Interviewer: The target is a metallophosphoesterase from Bacillus sp. MUM 116, possibly just one domain of it: MMIDPNQIFEQSKDVIVSNMGQEKVMLSIANGRYYNLGELGGDIWELLCEPKTINQLISELLEVYDVDRVQCEQQVSTFLRHLFEEQLIKFS

The starting binder is an antibody Fv: VH: QVQLQESGAELMKPGASVKLSCKTSGYSLNDLIIEWLKQRPGHGLEWVGEIDQFFNTIKYNEKFKGRATFTADTSSNMAYMQLSSLTTEDSAIYYCARNPLFSINQFDYWGQGTSVTVSS VL: DIVMTQSPSSLSVSAGEKVTLSCKSSQSLLLEGINLNLLAWYQQKPGQAPKLLIYGASTRYSGVPDRFTGSGSGTDFTLTISSVQAEDLAVYYCQNTLGSPYTFGAGTKLELK

Modelled complex:
């Protein structure tokens, strides 16, 4: 999936999140499925408590993590694609 | 089709190091976590650790920390485990297994196992 | 480390019988907020790698026959085989999937009479 830099993403509703140590595990009520987002995926999920574009997400993550921008972009893009495919996020 | 193909049997001397390989097909290493496991005859299964190329994390079972080293080459879909300072207690079958990203720790595909024998 | 204790260590049954395998953990595997028990069951036939049977304590992995049922919560878990078939000869392992190290039980060996 190619991500439009102007596309705004938001969390889908009817999702319950629980902490498992530093990681987040999610129940999608709509899908009837559990997802382990991990630690970084949990951080991205929390940033999506407010609707954001991919570039906003990347910018915010680069302020917290000391990582290469190209690597961060790849990780965020792949993560958003997985969440969108599972209907855990949607277009705003 | 997802497959994990492990390297062939190894006969080693005490004190040596061995490097085991695990080739994945059907998935990129960026989309899964590789789990490493040890099984000695009569001792069941023991988790050695994992490498996650997507989040750039590595976890080791404390029992193997300092002796086990995980690496990966995503361009060739190869994961590796090196085990150093071998003793006869390291004689075992070693598995790599897939843990899909975002699963609840489902080790759903396993390699065929690599036999390592350490004898004097 | 979470200690996983399986019982019995082995059992011998006739084809068609119902069997129940026990797995106990030294601490709770339950994430209460989402009611998820982080426990898995594996089957290992002679000369083969383990195969995933059950995850999340009670969810059958794709392709696993209906005769395999996982149940339990917290610290006490059960794998039930409703009618044992000859192909079920194996060692069965439970596994903590809540936290690293992802520890396994010692296994239950199922034999046919």
């Amino acid at each position: 999936m190619m991500i439009d830099p102007n596309q705004i993403f938001e969390q889908s509703k009817d999702v319950i999140v629980s902490n498992m140590g530093q990681e987040k595990v999610m129940l999608s009520i709509a899908n009837g499925r559990y997802y382990n987002l991990g630690e970084l995926g949990g951080d991205i999920w929390e940033l999506l408590c407010e609707p954001k574009t991919i570039n906003q997400l990347i910018s915010e993550l680069l302020e917290v993590y000391d990582v290469d921008r190209v690597q961060c972009e790849q990780q965020v893009s792949t993560f958003l694609r997985h969440l969108f495919e599972e209907q855990l996020i949607k277009f705003s | 089709q997802v497959q994990l193909q492990e390297s062939g049997a190894e006969l080693m001397k005490p004190g040596a190091s061995v490097k085991l390989s695990c080739k994945t097909s059907g998935y990129s290493l960026n989309d899964l976590i590789i789990e490493w496991l040890k099984q000695r005859p009569g001792h069941g299964l023991e988790w050695v650790g994992e490498i996650d190329q997507f989040f750039n994390t590595i976890k080791y079972n404390e029992k193997f920390k300092g002796r086990a080293t995980f690496t990966a080459d995503t361009s060739s879909n190869m994961a590796y485990m090196q085990l150093s300072s071998l003793t006869t207690e390291d004689s075992a079958i070693y598995y790599c297994a897939r843990n899909p990203l975002f699963s609840i720790n489902q080790f759903d595909y396993w390699g065929q196992g690599t036999s390592v024998t350490v004898s004097s | 480390d979470i200690v996983m204790t399986q019982s019995p260590s082995s059992l011998s049954v006739s084809a068609g019988e119902k069997v129940t395998l026990s797995c106990k953990s030294s601490q709770s595997l339950l994430l209460e907020g989402i009611n998820l028990n982080l426990l898995a069951w594996y089957q290992q036939k002679p000369g083969q790698a383990p195969k995933l049977l059950i995850y999340g304590a009670s969810t059958r992995y794709s392709g696993v026959p209906d005769r395999f049922t996982g149940s339990g919560s917290g610290t006490d878990f059960t794998l039930t085989i409703s009618s044992v078939q000859a192909e079920d000869l194996a060692v069965y392992y439970c596994q903590n999937t809540l936290g690293s190290p992802y520890t396994f039980g010692a296994g239950t060996k199922l034999e046919l009479k």

Where do they meet?

Designer: Every structure and outcome here is a prediction, with no binding measurements behind it. Numbering is sequential along each chain; I label antibody residues heavy or light, and the rest are the target's. The light chain covers strands bearing Met20, Val25 and Tyr34. The heavy chain reaches Asn36 and a helical surface around Gln75, Phe79 and His82.

Interviewer: The first design is light G33E/L36F/L38W. Light Gly33 grazes Ile16 and Ser18, light Leu36 rests on Tyr34, and light Leu38 brushes Met20. Which way does binding move?

Designer: Downward, in the prediction. The glutamate hydrogen-bonds to Ser18, the phenylalanine keeps Tyr34, and the tryptophan covers Met20 and Val25. But heavy Lys59 loses its salt bridge to Glu23, so the added bulk may shift the fit.

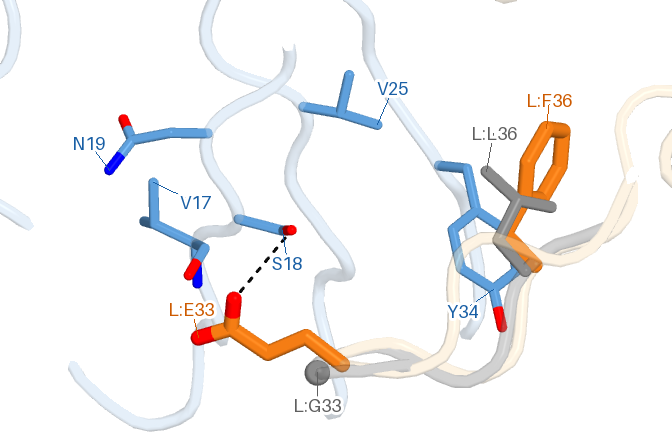
Light G33E/L36F near Ser18 and Tyr34, with old side chains gray, new ones orange and target residues blue. In every panel, a dashed line is a polar contact in that particular model; the text follows the consensus of the predictions, so the two can differ.

Interviewer: Take heavy D31E with light I34M/L98F. In CDR-H1, heavy Asp31 skims His82. Light Ile34 lies across Ile16, Ser18, Val25, Leu27 and Tyr34, and light Leu98 meets Met20. Does this outperform the baseline, our best so far?

Designer: No, it is predicted to underperform. The methionine adds Val17 and Met26, but the glutamate finds no steady partner and the phenylalanine hardly reaches Met20. I can't separate their effects.

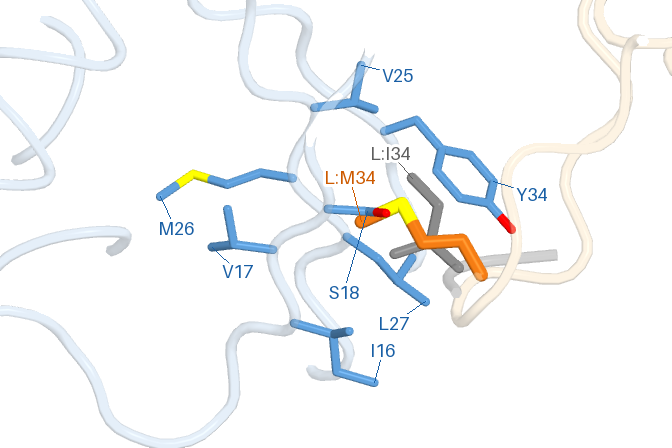
Light I34M among Ile16, Val25, Leu27 and Tyr34.

Interviewer: Light L36T replaces the CDR-L1 leucine against Tyr34. Is binding preserved, improved or reduced?

Designer: Greatly reduced, as modelled, with no reliable docking to inspect. Threonine is shorter and more polar, and probably covers the aromatic ring poorly.

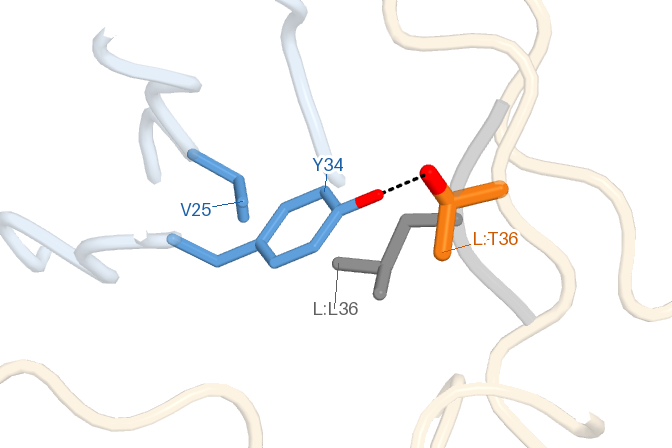
Light L36T beside Val25 and Tyr34.

Interviewer: Consider heavy D31Q/F102L with light L98K. Heavy Asp31 grazes His82 and light Leu98 touches Met20. Heavy Phe102, in CDR-H3, contacts Phe79 and His82, with a backbone hydrogen bond to Asn36. An upgrade?

Designer: Yes, a predicted upgrade, and the new baseline. Heavy Leu102 keeps that bond and Phe79 while reaching Tyr35 and Leu37, and heavy Leu101 now meets His82. The glutamine and lysine keep their predecessors' contacts. Leucine may nestle better between strand and helix, though the credit belongs to the set.

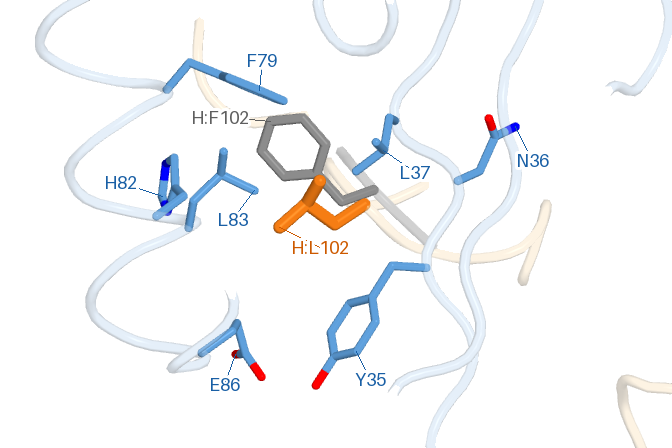
Heavy F102L among Tyr35, Asn36, Leu37 and Phe79.

Interviewer: Light I34M alone changes the isoleucine spanning Ile16, Val25 and Leu27. Does it help or harm?

Designer: It harms computed binding. Methionine keeps the backbone hydrogen bond to Tyr34 and gains Met26, but loses Ile16, while light Lys98 leaves Met20. A stiffer, branched side chain seems to suit this strand surface better.

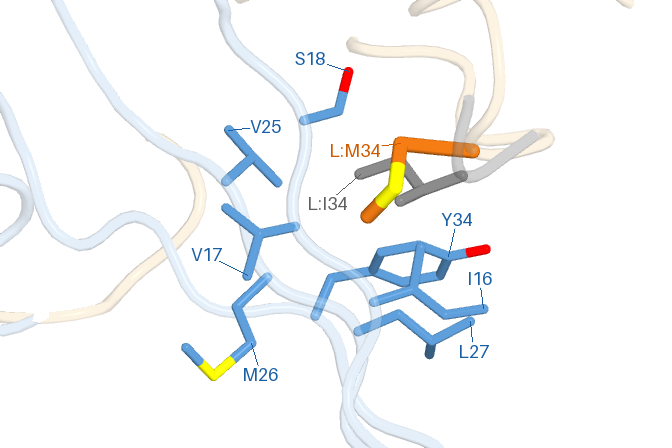
Light I34M with Ile16, Met26 and Tyr34.

Interviewer: Light Leu31, in CDR-L1, sits against Met20 and Val25. Is light L31W worth pursuing?

Designer: No, predicted binding is far weaker. Tryptophan keeps both contacts, adds Asn19 and hydrogen-bonds to Ser18, yet light Ile34 loses Ile16 and Leu27. The large ring probably pries its neighbour out of place.

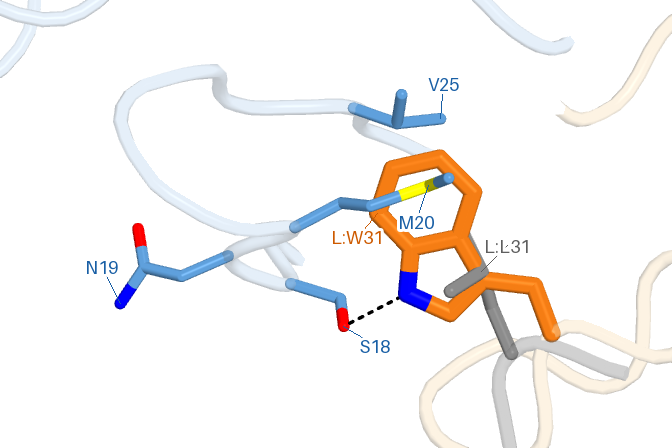
Light L31W beside Ser18, Asn19, Met20 and Val25.

Interviewer: What direction does heavy N56L with light L31Y/T97F take us? Heavy Asn56 skirts Gln71 and Gln75, light Leu31 covers Met20 and Val25, and light Thr97 grazes Met20.

Designer: Modelled binding deteriorates sharply. The leucine meets Gln71 and the phenylalanine stays peripheral. The tyrosine loses Val25, and heavy Leu101 slips off His82. Another oversized ring at light 31 is a plausible cause, though it isn't isolated.

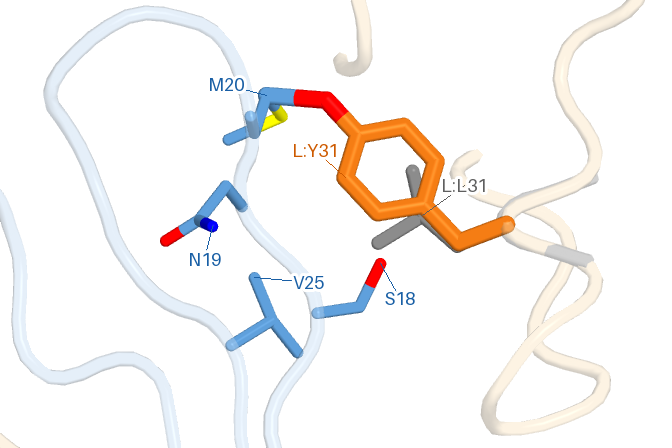
Light L31Y near Met20 and Val25.

Interviewer: Light L36V changes the leucine resting on Tyr34. Does it beat the baseline?

Designer: No, it falls behind in the prediction, though less than threonine did. Valine still touches Tyr34. The two have similar shapes, which suggests that both leucine's reach and its hydrophobicity matter.

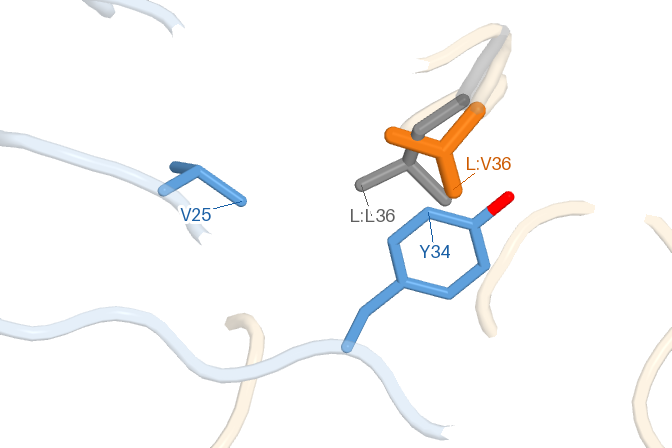
Light L36V beside Val25 and Tyr34.

Interviewer: In heavy N30T/F54N/I104T, heavy Asn30 has no steady contact, heavy Phe54 lies on Gln75, Thr78 and Phe79, and heavy Ile104 meets Tyr34 and Tyr35. What becomes of binding?

Designer: It is predicted to be preserved, so the baseline stands. Heavy Asn54 keeps Thr78 and a backbone hydrogen bond to Gln75, heavy Thr104 keeps only Tyr34, and heavy Thr30 skims the helix. Heavy Leu102 gains His82 and Leu83, perhaps offsetting the losses.

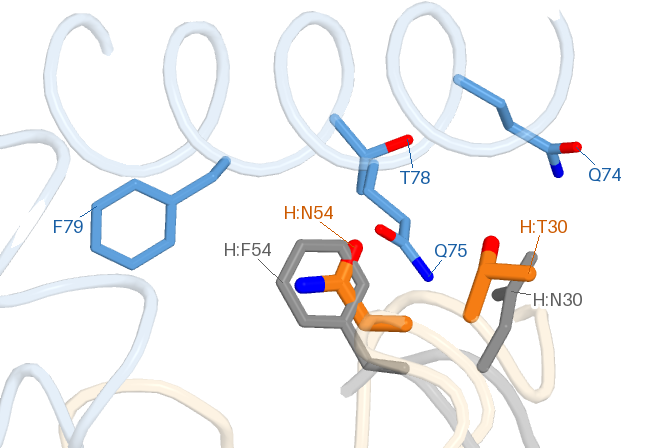
Heavy N30T/F54N along Gln74, Gln75, Thr78 and Phe79.

Interviewer: Is heavy L102V with light L31F/I34T an upgrade? Heavy Leu102 contacts Tyr35, Leu37 and Phe79, while light Leu31 and Ile34 cover the strands around Val25.

Designer: No, a steep predicted downgrade, with no dependable binding mode. Two central hydrophobic side chains shrink and another grows, so any of them could spoil the fit.

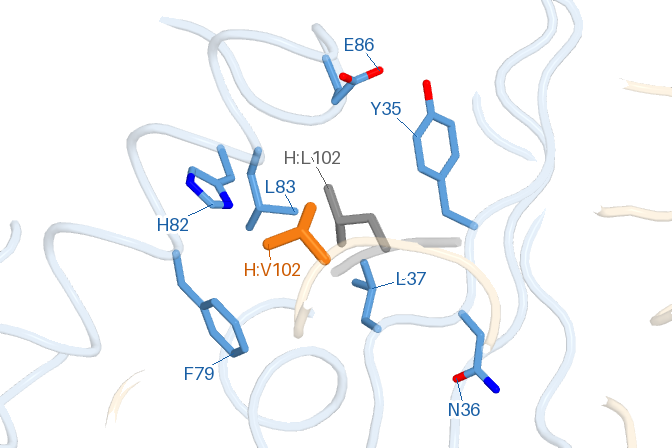
Heavy L102V among Tyr35, Leu37 and Phe79.

Interviewer: Heavy F54L replaces the CDR-H2 ring on Gln75, Thr78 and Phe79. Plainly, does it help or harm?

Designer: It helps modelled binding and becomes the baseline. Leucine keeps those contacts and the backbone bond to Gln75. Heavy Phe55 gains Gln75, and heavy Gln31 and Leu102 settle against His82. A smaller hydrophobic group may let the loops sit closer to the helix.

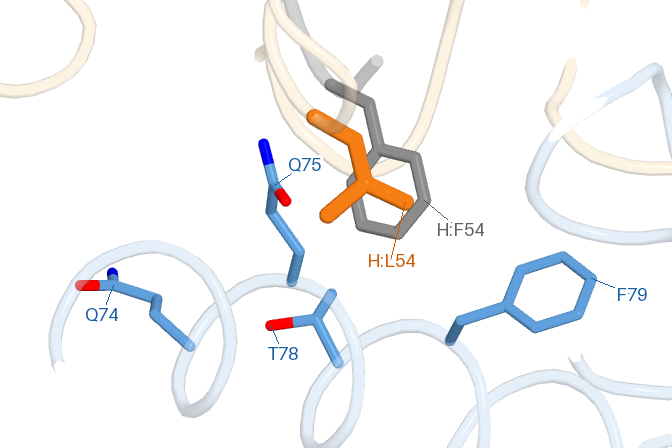
Heavy F54L against Gln75, Thr78 and Phe79.

Interviewer: Next is heavy S103P with light L31V/L36R. Heavy Ser103 brushes Asn36, light Leu31 meets Met20 and Val25, and light Leu36 meets Tyr34. Worth pursuing?

Designer: No, it is expected to bind much worse, and its placement is uncertain. Proline could distort CDR-H3, valine shortens a contact, and arginine puts charge where leucine fitted. None can be blamed alone.

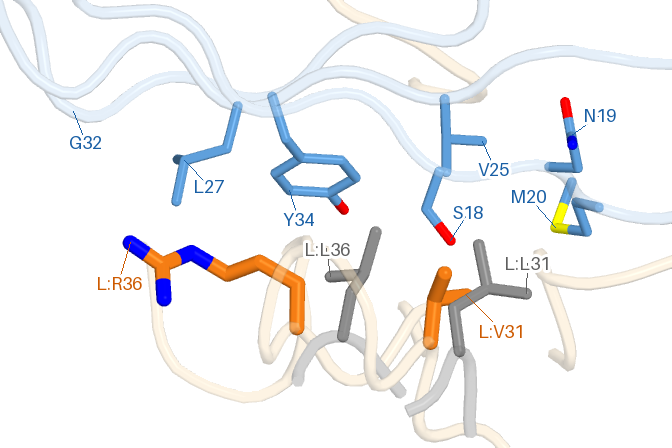
Light L31V/L36R near Met20, Val25 and Tyr34.

Interviewer: Which way does light L31H move binding, replacing the leucine on Met20 and Val25?

Designer: There's no clear predicted change, so leucine stays. Histidine keeps both contacts and hydrogen-bonds to the Asn19 backbone. Light Ile34 gains Met26 but loses Ile16 and Ser18. The compact ring seems to fit, with gains and losses cancelling.

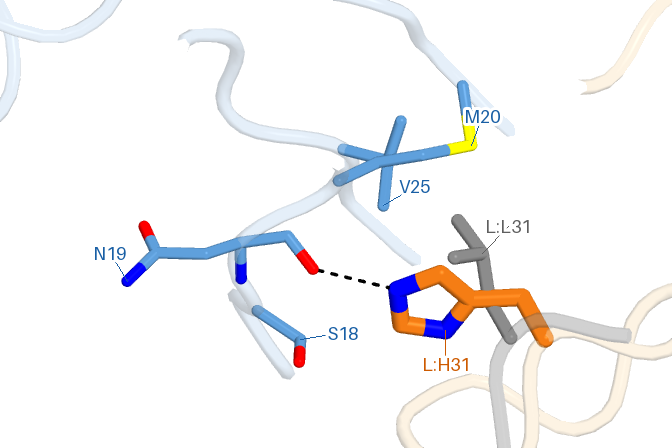
Light L31H beside Asn19, Met20 and Val25.

Interviewer: Does heavy F55I/S103R with light L38V outperform the baseline? Heavy Phe55 spans Leu40, Gly41, Ile44, Gln75 and Phe79, heavy Ser103 grazes Asn36, and light Leu38 touches Met20.

Designer: No, it underperforms badly in the prediction. The valine keeps Met20, but the isoleucine retains only Leu40, and the arginine lands near the target's Arg33. Lost hydrophobic cover and charge repulsion may both contribute.

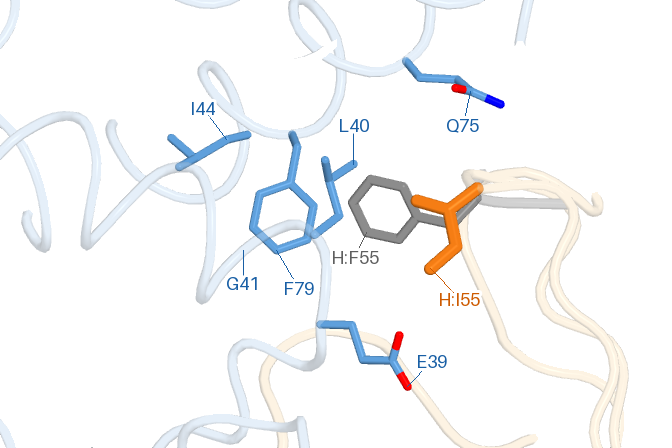
Heavy F55I among Leu40, Gly41, Ile44 and Phe79.

Interviewer: Now heavy Q31D/L101I with light L31H. Heavy Gln31 and Leu101 both touch His82, and light Leu31 covers Met20 and Val25. Preserved, improved or reduced?

Designer: Improved, as computed, and all three carry forward. The restored aspartate hydrogen-bonds to His82, the isoleucine reaches Phe79 as well as His82, and the histidine again bonds to the Asn19 backbone. Histidine alone was neutral, so the gain probably involves the heavy mutations.

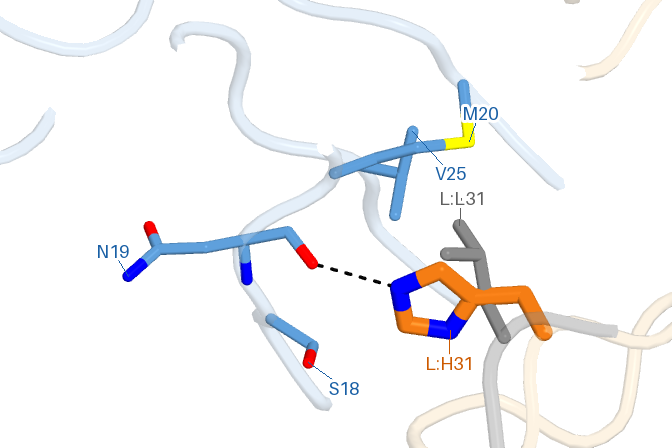
Light L31H with Asn19, Met20 and Val25.

Interviewer: Is heavy D31T with light I34R/L38M an upgrade? Heavy Asp31 bonds to His82, light Ile34 covers the strands from Ile16 to Tyr34, and light Leu38 meets Met20.

Designer: No, a large predicted downgrade, without a trustworthy complex. Arginine on that hydrophobic patch looks costly, as does giving up the aspartate's bond, but both are inferences.

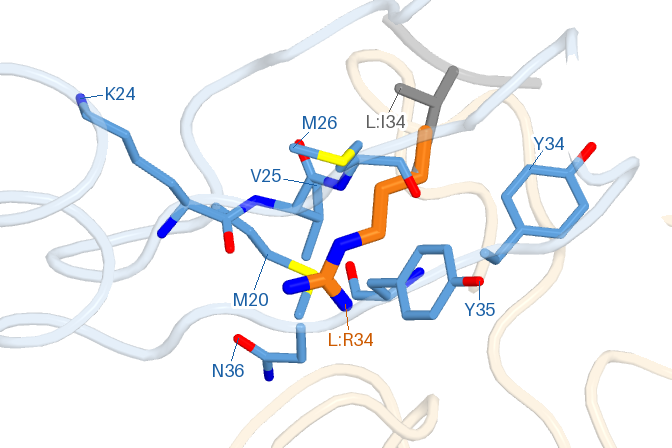
Light I34R laid onto the earlier design's pose, near Val25, Met26 and Tyr34.

Interviewer: Does heavy L54K with light H31G/N35Q help or harm? Heavy Leu54 rests on Gln75 and Thr78, light His31 touches Asn19, Met20 and Val25, and light Asn35 makes a backbone hydrogen bond to Tyr34.

Designer: It greatly harms predicted binding, leaving the docking unresolved. Glycine removes the side chain covering Met20 and Val25 and may loosen the loop, though the lysine or glutamine could also be responsible.

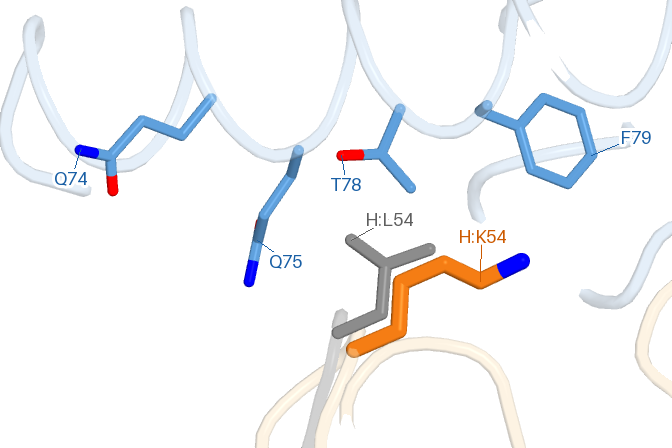
Heavy L54K near Gln75, Thr78 and Phe79.

Interviewer: Heavy Asn56 only brushes Gln71. Is heavy N56R worth pursuing?

Designer: Not for binding, which is predicted to stay about level. Arginine lies against Gln71 and hydrogen-bonds to it, but at the site's edge that may merely replace bonds to water. The baseline stays.

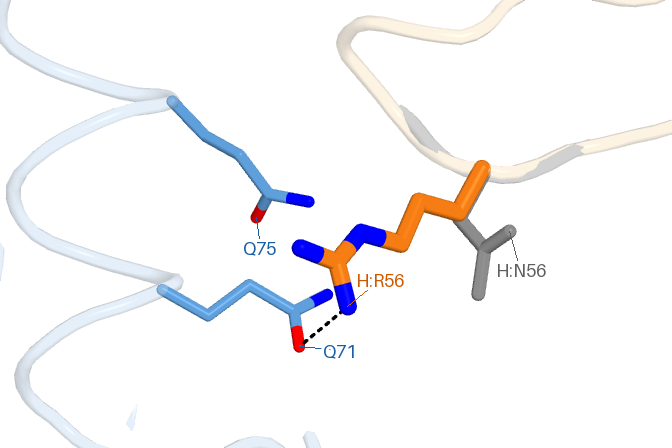
Heavy N56R beside Gln71 and Gln75.

Interviewer: Which design comes out best?

Designer: The one with heavy F54L/L101I/F102L and light L31H/L98K. It is predicted to bind far better than the start, with a confidently modelled interface: VH: QVQLQESGAELMKPGASVKLSCKTSGYSLNDLIIEWLKQRPGHGLEWVGEIDQLFNTIKYNEKFKGRATFTADTSSNMAYMQLSSLTTEDSAIYYCARNPILSINQFDYWGQGTSVTVSS VL: DIVMTQSPSSLSVSAGEKVTLSCKSSQSLLHEGINLNLLAWYQQKPGQAPKLLIYGASTRYSGVPDRFTGSGSGTDFTLTISSVQAEDLAVYYCQNTKGSPYTFGAGTKLELK

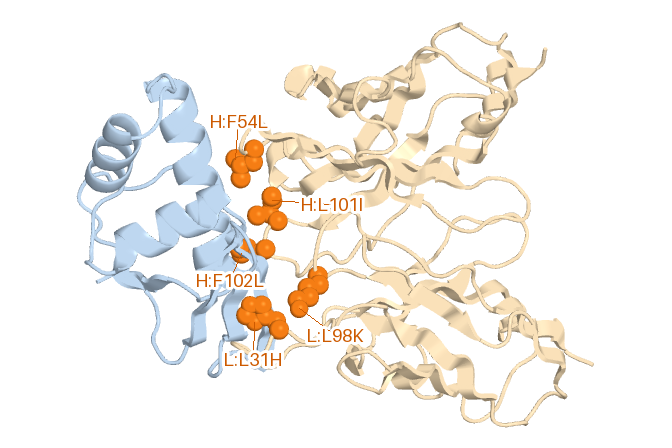
The final complex, target pale blue and binder pale orange, with side chains that differ from the start as orange spheres.

Interviewer: What does this target want from a binder?

Designer: The predictions favor well-fitted hydrophobic side chains on two surfaces. On the strands, that means light Ile34 across Val25 and Leu27, light Leu36 on Tyr34, and leucine or histidine at light 31 against Met20. On the helices, they favor leucine at heavy 54, and the best design has heavy Phe55, Ile101 and Leu102 around Phe79. It also keeps backbone bonds to Tyr34, Asn36 and Gln75, with heavy Asp31 pairing with His82 and heavy Lys59 with Glu23.

They argue against large rings at light 31, shorter side chains at light 36 and methionine at light 34. More tentatively, from combined mutations, avoid charge on the hydrophobic patches or arginine near the target's Arg33. A new contact offers little predicted benefit if it displaces established ones.